The starting design is a 91-residue minibinder that lays its first and third helices against the target, the UPF0125 protein DEO98_04195 from Legionellales.

Target: MHFVCALRNSMVKIEIAYVAQNQAYFYQILELPVNTTVEQALELSDIYCNFPETKTLTVGIFAKAVSRTQLLVTGDRIELYRPLTLNPKDRRKLLSKSSKKA

Starting design: QNEEEEEEEEEELEELRFKFTSMLFDLFREFKQNGGNPESFRQAALEIFEEFIGEPEDDDDDDDDDDNEMYYLLFEDIYQQFIDVFLKQLQ

Predicted structure:
């Protein structure tokens, strides 16, 4: 039974992709029931065990940030986005140029 | 108010980060399938990045150069995430 999936169109097939700071690439394909959320998929994957920092990262699907409560459809790739490393000084310089137009 | 403007600019940088990161996942998949070398990957990544932000105007202004510096810092931050992994996969 563990090799037989329910094939009544009750499953979605999705990807999870993440590049970690320790030069590791996480990529996993999951087949999950319909009505599975992004967060549920992440919990069912190996990502939190291997990369616990991902629990607080912004998640997206194809370049769009999404809620972790969003339902998945087949073909979705969940992407986890590492924070920028730009320091506050560099950001302030850039923001001050934008503020000139205010 | 400065804190609100700071947060809005940070959100714009995050959107760019999401877009560029997603494009690099696609490029990385293509290079894994087709083969390639690190220099070709960097060139392709830079071309995608430049296509996304557009080329600077030819009116020779320093403000465009400063905007490119911010985008270049973002490029380097995200590109460094992929190059080390990419090198391991191409050996």
């Amino acid at each position: 039974m563990h090799f037989v999936c329910a094939l009544r169109n009750s499953m979605v097939k999705i990807e999870i992709a993440y590049v970690a700071q320790n030069q590791a690439y996480f990529y996993q394909i999951l087949e999950l029931p319909v009505n599975t959320t992004v967060e549920q998929a992440l919990e069912l994957s190996d990502i939190y065990c291997n990369f616990p920092e991902t629990k607080t990262l912004t998640v997206g699907i194809f370049a769009k940030a999404v809620s972790r409560t969003q339902l998945l459809v087949t073909g979705d790739r969940i992407e986890l986005y590492r924070p920028l490393t730009l320091n506050p000084k560099d950001r302030r310089k850039l923001l001050s140029k934008s503020s000139k137009k205010a | 108010q400065n804190e609100e403007e700071e947060e809005e600019e940070e959100e714009e940088l995050e959107e760019l980060r999401f877009k560029f990161t997603s494009m690099l996942f696609d490029l990385f998949r293509e290079f894994k399938q087709n083969g390639g070398n690190p220099e070709s990957f960097r060139q392709a990544a830079l071309e995608i990045f430049e296509e996304f932000i557009g080329e600077p105007e030819d009116d020779d202004d320093d403000d465009d150069d400063d905007d490119n510096e911010m985008y270049y810092l973002l490029f380097e931050d995200i590109y460094q995430q992929f190059i080390d992994v990419f090198l391991k996969q191409l050996q």

On the binder's first helix, Phe18, Ser22 and Phe25 meet the target's strands and loops, while Glu6 and Glu10 pair with target arginines. The third helix adds contacts around the target's Val19 and Leu84. All structures and binding outcomes here are computed, not measured. Each round alters the incumbent, the best design so far, and in every contact described, the binder's residue comes before its target partners.

The first round combines S22G, L73Q and D84L. Ser22 hydrogen-bonds to the target's Arg77, Glu79 and Ala63 backbone, Leu73 touches Leu86, and Asp84 touches Gln23. How should this variant rank against the incumbent?

Prediction: Below it. The modelled pose is too uncertain to read contacts from. Glycine lacks serine's hydroxyl and tends to loosen helices, a plausible cause, though the other substitutions may contribute.

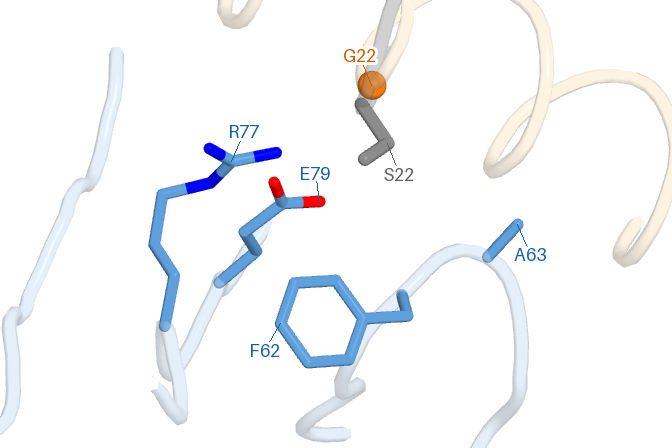
S22G beside the target's Phe62, Ala63, Arg77 and Glu79, with the old side chain gray, the new orange and target residues blue. In every panel, a dashed line is a polar contact in that particular model; some don't hold up in repeat predictions, and the text doesn't count them.

Next come N2S, in a binder loop with no stable target contact, and F28L, where the first helix rests on the target's Tyr25. Does the pair improve predicted binding, or is it a liability?

Prediction: It improves binding, and both substitutions carry forward. Leu28 still meets Tyr25 and Ser2 stays free, so the contacts leave the gain unexplained.

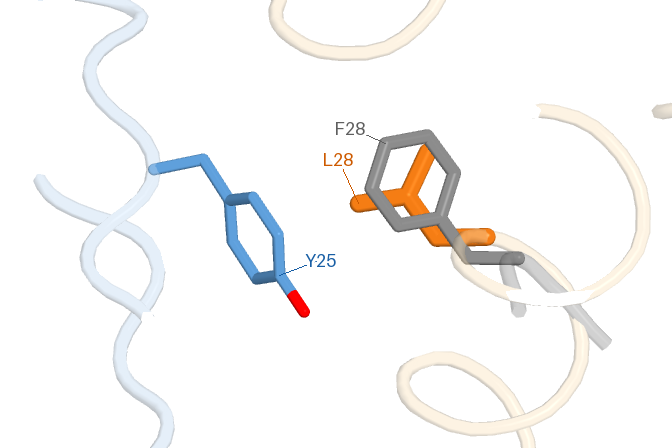
F28L beside the target's Tyr25.

Now take L13M, T21I and Q81E. Leu13 has no regular partner, Thr21 lies against the target's Tyr81, and Gln81 against Arg82. Keep or toss?

Prediction: Keep all three; binding improves. Met13 reaches Leu94, Ile21 offers Tyr81 a more hydrophobic surface, and Glu81 forms a salt bridge with Arg82. Any of these could help, apparently outweighing the hydrogen bonds lost from Asp77 to the target's Thr85 and from Arg29 to Tyr27.

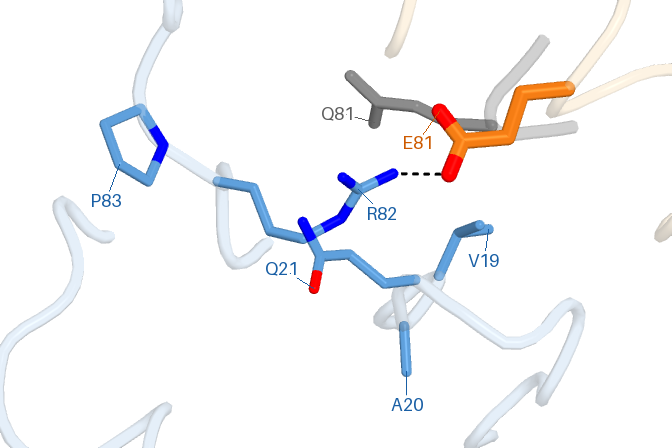
Q81E with the target's Val19, Arg82 and neighbouring residues.

Consider R17Y with D67S. Arg17 hydrogen-bonds to the backbone of the target's Arg82 and leans on Leu84, while Asp67, on the third helix, has no lasting contact. Is this good or bad news for modelled binding?

Prediction: Bad news. Tyr17 preserves both interactions and Ser67 touches nothing consistently. Elsewhere, Phe86 leaves the target's Val19 and Tyr25, but Met70 and Asp84 gain contacts, so the cause is unclear.

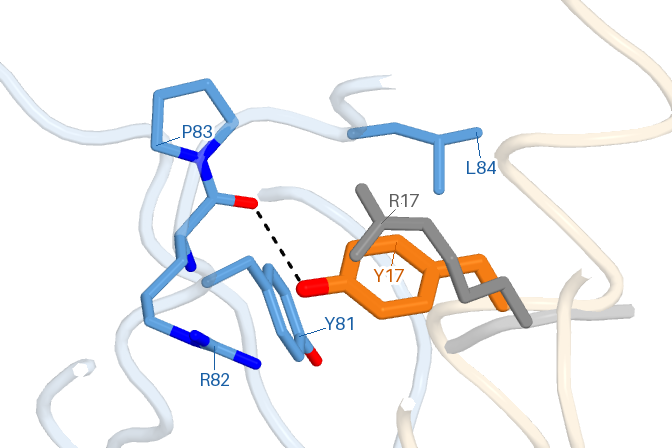
R17Y with the target's Tyr81, Arg82, Pro83 and Leu84.

L28F, on its own, restores phenylalanine where the binder's leucine touches the target's Tyr25. Is complex formation favoured or disfavoured?

Prediction: Neither; the result is about level, and the incumbent keeps Leu28. Phenylalanine meets the same tyrosine, which suggests that either hydrophobic side chain serves, and cautions against crediting the earlier gain to F28L alone.

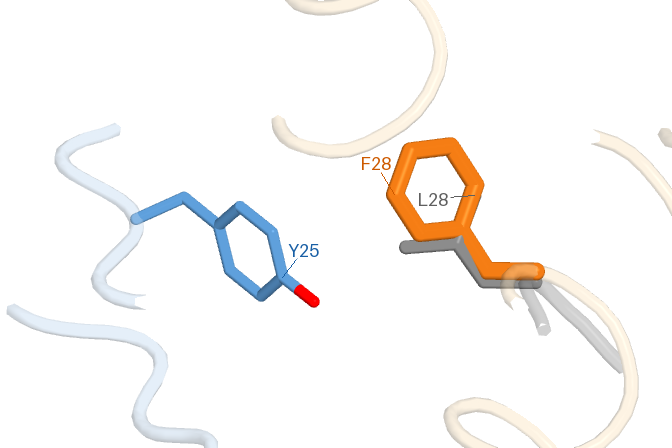
L28F beside the target's Tyr25.

E6A trims a first-helix glutamate that by now only grazes the target's Arg92. Where does this variant rank?

Prediction: Above the incumbent, which it replaces. Ala6 has no stable partner. Elsewhere, Lys32 gains the target's Tyr27, Glu81 gains Val19 and Asp84 gains Gln23, while Phe86 loses contact. Alanine suits helices, and removing a charge from this acidic stretch may ease internal repulsion at little cost to the interface.

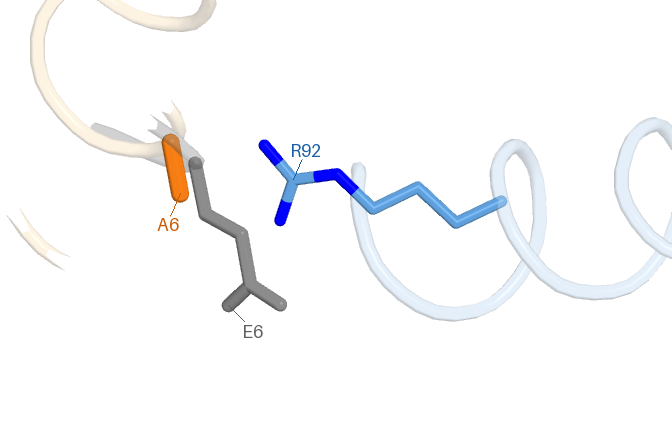
E6A near the target's Arg92.

The next round joins R17E, D84G and V85R. Arg17 holds the target's Arg82 backbone and Leu84, Asp84 touches Gln23, and Val85 nestles among Val19, Gln23 and Tyr25. Is this an asset or a liability?

Prediction: A large liability, with no trustworthy pose emerging. A long, charged arginine probably fits poorly in valine's largely hydrophobic site, but glycine may also weaken the helix, and position 17 reverses charge. Their shares cannot be separated.

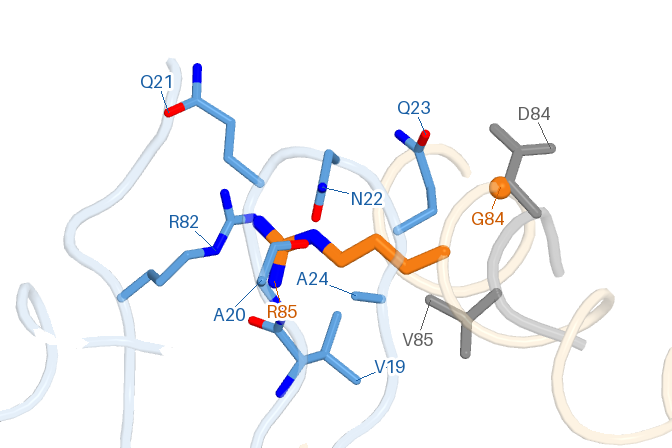
V85R and D84G, with the variant laid onto the earlier design's pose, near the target's Val19, Gln23, Ala24 and Arg82.

Now come R17Q, M23K and K32Q, all on the first helix. Arg17 has its hydrogen bond to the target's Arg82 and its contact with Leu84, Met23 has no regular partner, and Lys32 rests on Tyr27. Do we keep them or toss them?

Prediction: Toss; binding worsens. The binder shifts, Gln17 retains Leu84 without the hydrogen bond, Gln32 leaves Tyr27, and Lys23 finds no partner. Either lost interaction might contribute.

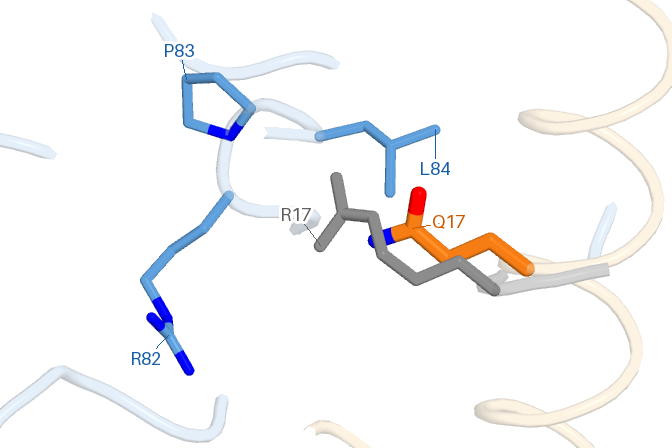
R17Q with the target's Arg82, Pro83 and Leu84.

M13H changes a first-helix methionine that no longer holds a consistent target contact in the incumbent. What is the news for computed binding?

Prediction: It is bad. His13 also lacks a partner, but the pose moves, with Lys32 losing the target's Tyr27 and Phe86 gaining Tyr25. Histidine's weaker preference for helices could matter; direct contacts offer no explanation.

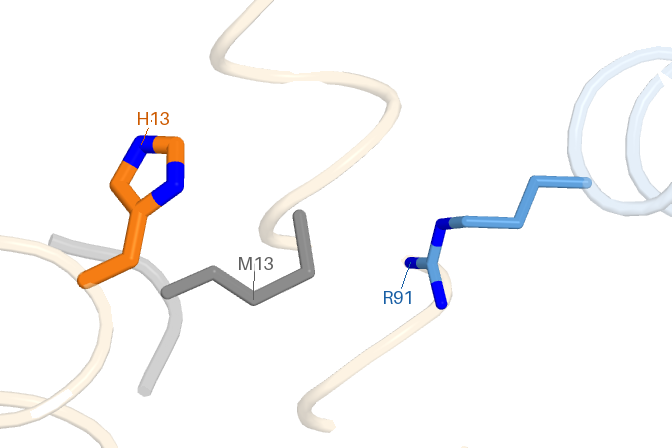
M13H near the target's Arg91.

Take K19F, E69N and L74A together. Lys19 touches the target's Ala63, Glu69 brushes Ser98, and Leu74 lies against Leu84. Do they favour or disfavour the complex?

Prediction: They disfavour it. In a shifted pose, Phe19 still meets Ala63, Asn69 is free, and Ala74 touches Leu86 instead, while Ile78 takes up Leu84. Shrinking leucine may leave this hydrophobic patch less well filled, though no variant tests that alone.

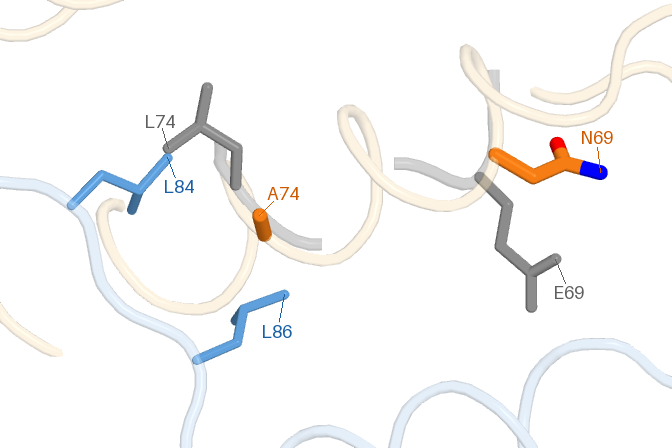
L74A and E69N, with the old binder laid onto the new pose, near the target's Leu84 and Leu86.

Next are D26S, Q33L and N37S. Asp26 forms a salt bridge with the target's Arg77, Gln33 skims Tyr27, and Asn37 sits in a loop without a stable target contact. How does this variant compare with the incumbent?

Prediction: It ranks higher, and all three carry forward. Ser26 hydrogen-bonds to Arg77, Leu33 still only skims Tyr27, and Ser37 stays free. The pose shifts and Tyr71 gains the target's Leu94, which may help. The salt bridge seems dispensable in this combination.

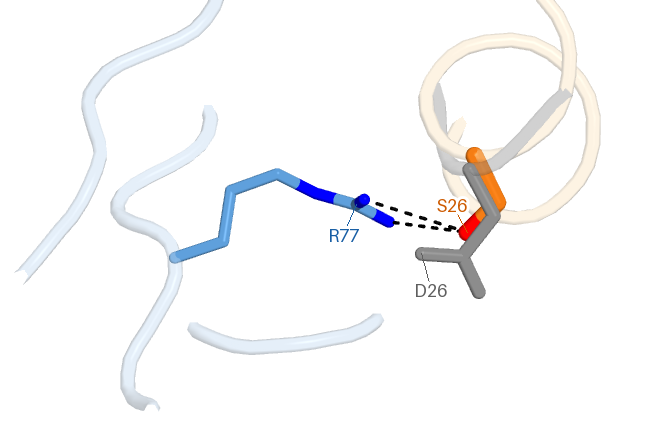
D26S beside the target's Arg77.

E10S shortens a glutamate that forms a salt bridge with Arg91 and touches Leu95, both on the target's helix. Does it help or hurt modelled binding?

Prediction: It hurts. Ser10 reaches neither residue, the pose changes, and Met70 and Tyr71 both lose the target's Leu94. Glutamate's length and charge probably help hold the target's helix where the binder's third helix can meet it.

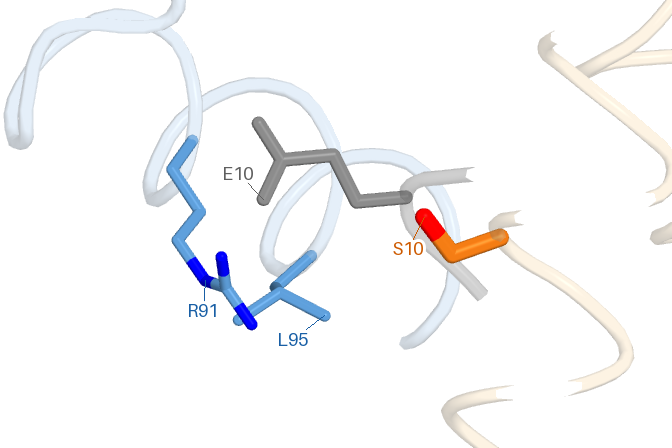
E10S with the target's Arg91 and Leu95.

E14Q swaps an acid for an amide at a first-helix position only lightly touching the target's Leu84. Is it one to keep or to toss?

Prediction: Toss; binding weakens. Gln14 has no regular partner, and as the binder moves, Arg29 loses its packing with the target's Glu15, Lys32 loses Tyr27 and Tyr71 loses Leu94. Size hardly changes, so the negative charge may matter, perhaps through longer-range attraction to the target's basic residues.

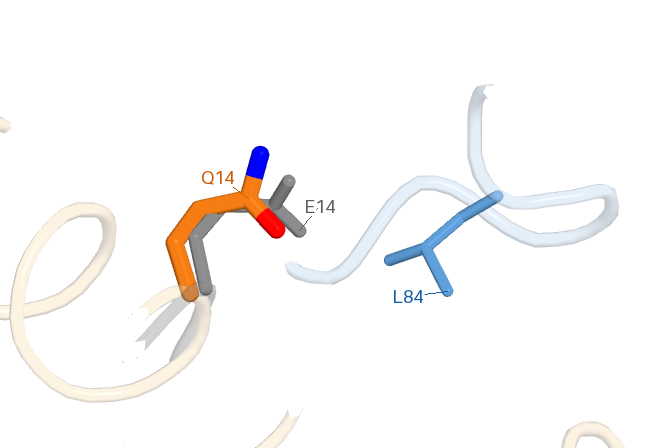
E14Q near the target's Leu84.

Consider F18R with Q89V. Phe18 sits among the target's Thr58, Ala63 and Tyr81, while Gln89 hydrogen-bonds to the Gln23 backbone and touches Ala24 and Tyr25. Does the pair bring good news or bad?

Prediction: Bad news for binding. Arg18 hydrogen-bonds to the Ala63 backbone and touches Ala65 and Tyr81, but gives up Thr58. Val89 keeps only Tyr25. Placing a charge in the ring's site could be costly, as could losing glutamine's hydrogen bond.

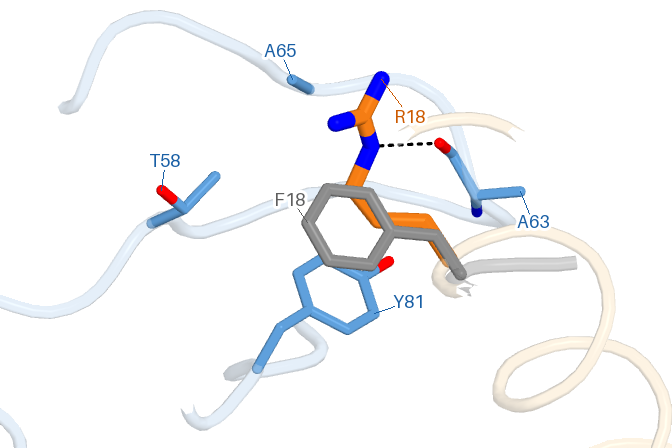
F18R with the target's Thr58, Ala63, Ala65 and Tyr81.

E9L puts leucine in place of a glutamate resting against Ser99 on the target's helix. Is complex formation more favoured or less?

Prediction: Less. Leu9 finds no lasting partner, and the pose shifts, with the same losses at the binder's Arg29, Lys32 and Tyr71 as under E14Q. An acid probably suits this lysine-rich end of the target better than a hydrophobic group does.

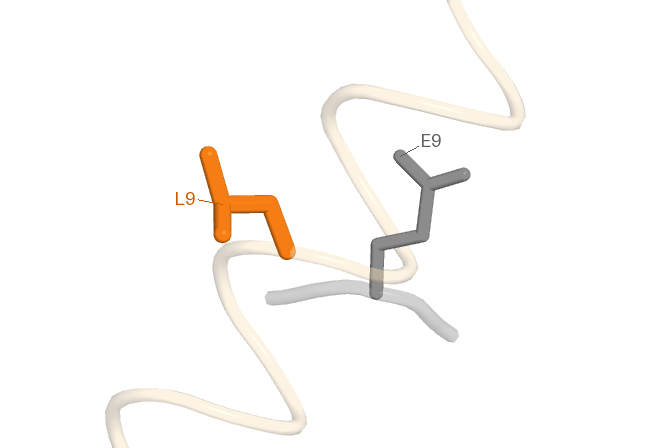
E9L, with the old binder laid onto the new pose and no target residue close enough to draw.

Now combine R17Q, F82Y and K88R. Arg17 engages the target's Arg82 backbone and Leu84, Phe82 touches Val19, and Lys88 hydrogen-bonds to the Asn22 backbone. Where should this variant stand against the incumbent?

Prediction: Below it. Gln17 keeps both interactions here, Tyr82 still meets Val19, and Arg88 bonds to the Gln23 backbone instead. The pose shifts, breaking Glu10's salt bridge with Arg91 and Arg29's hold on Tyr27. These distant losses may explain the decline, but cannot be pinned on one substitution.

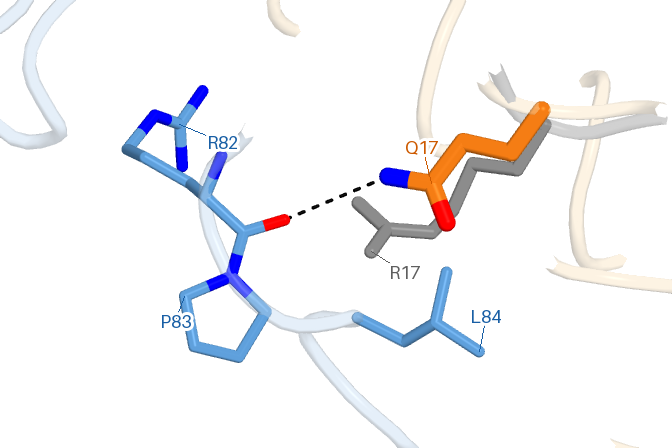
R17Q with the target's Arg82, Pro83 and Leu84.

The best design overall is the incumbent from the eleventh round, carrying N2S, E6A, L13M, T21I, D26S, F28L, Q33L, N37S and Q81E. Its predicted binding is far better than the starting design's, and its interface is modelled with confidence.

Final design: QSEEEAEEEEEEMEELRFKFISMLFSLLREFKLNGGSPESFRQAALEIFEEFIGEPEDDDDDDDDDDNEMYYLLFEDIYQEFIDVFLKQLQ

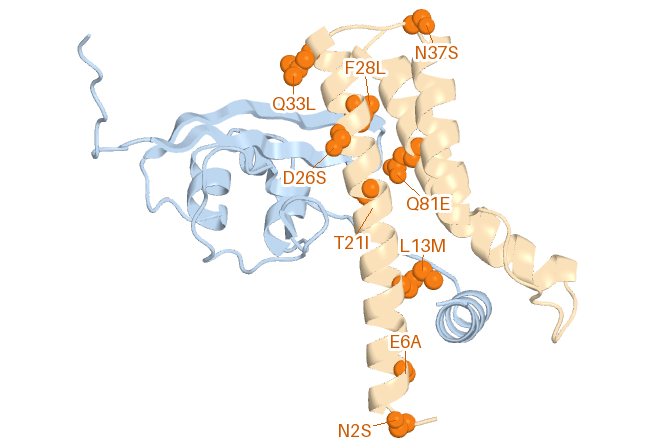
The whole final complex, with the target pale blue, the binder pale orange and side chains that differ from the start as orange spheres.

What, then, does this target want from a binder? The predictions favour hydrophobic side chains along its strands and loops: binder Phe18 and Ile21 against Tyr81, Phe25, Phe82 and Val85 around Val19, and leucine or phenylalanine at position 28 against Tyr25. Binder Met70, Tyr71 and Leu74 cover Leu94 on its helix.

The favoured polar contacts pair binder Ser22 and Ser26 with Arg77, Glu81 with Arg82, Arg29 with Glu15, and Arg17 and Gln89 with the target's backbone. Every variant replacing Arg17 fares worse, though always alongside other substitutions.

The clearest evidence, from single substitutions, favours glutamate at binder positions 9, 10 and 14, especially Glu10 opposite Arg91, along with alanine over glutamate at 6 and methionine over histidine at 13. More tentatively, the predictions argue against glycine at 22 or 84, arginine at 18 or 85, and shrinking Leu74.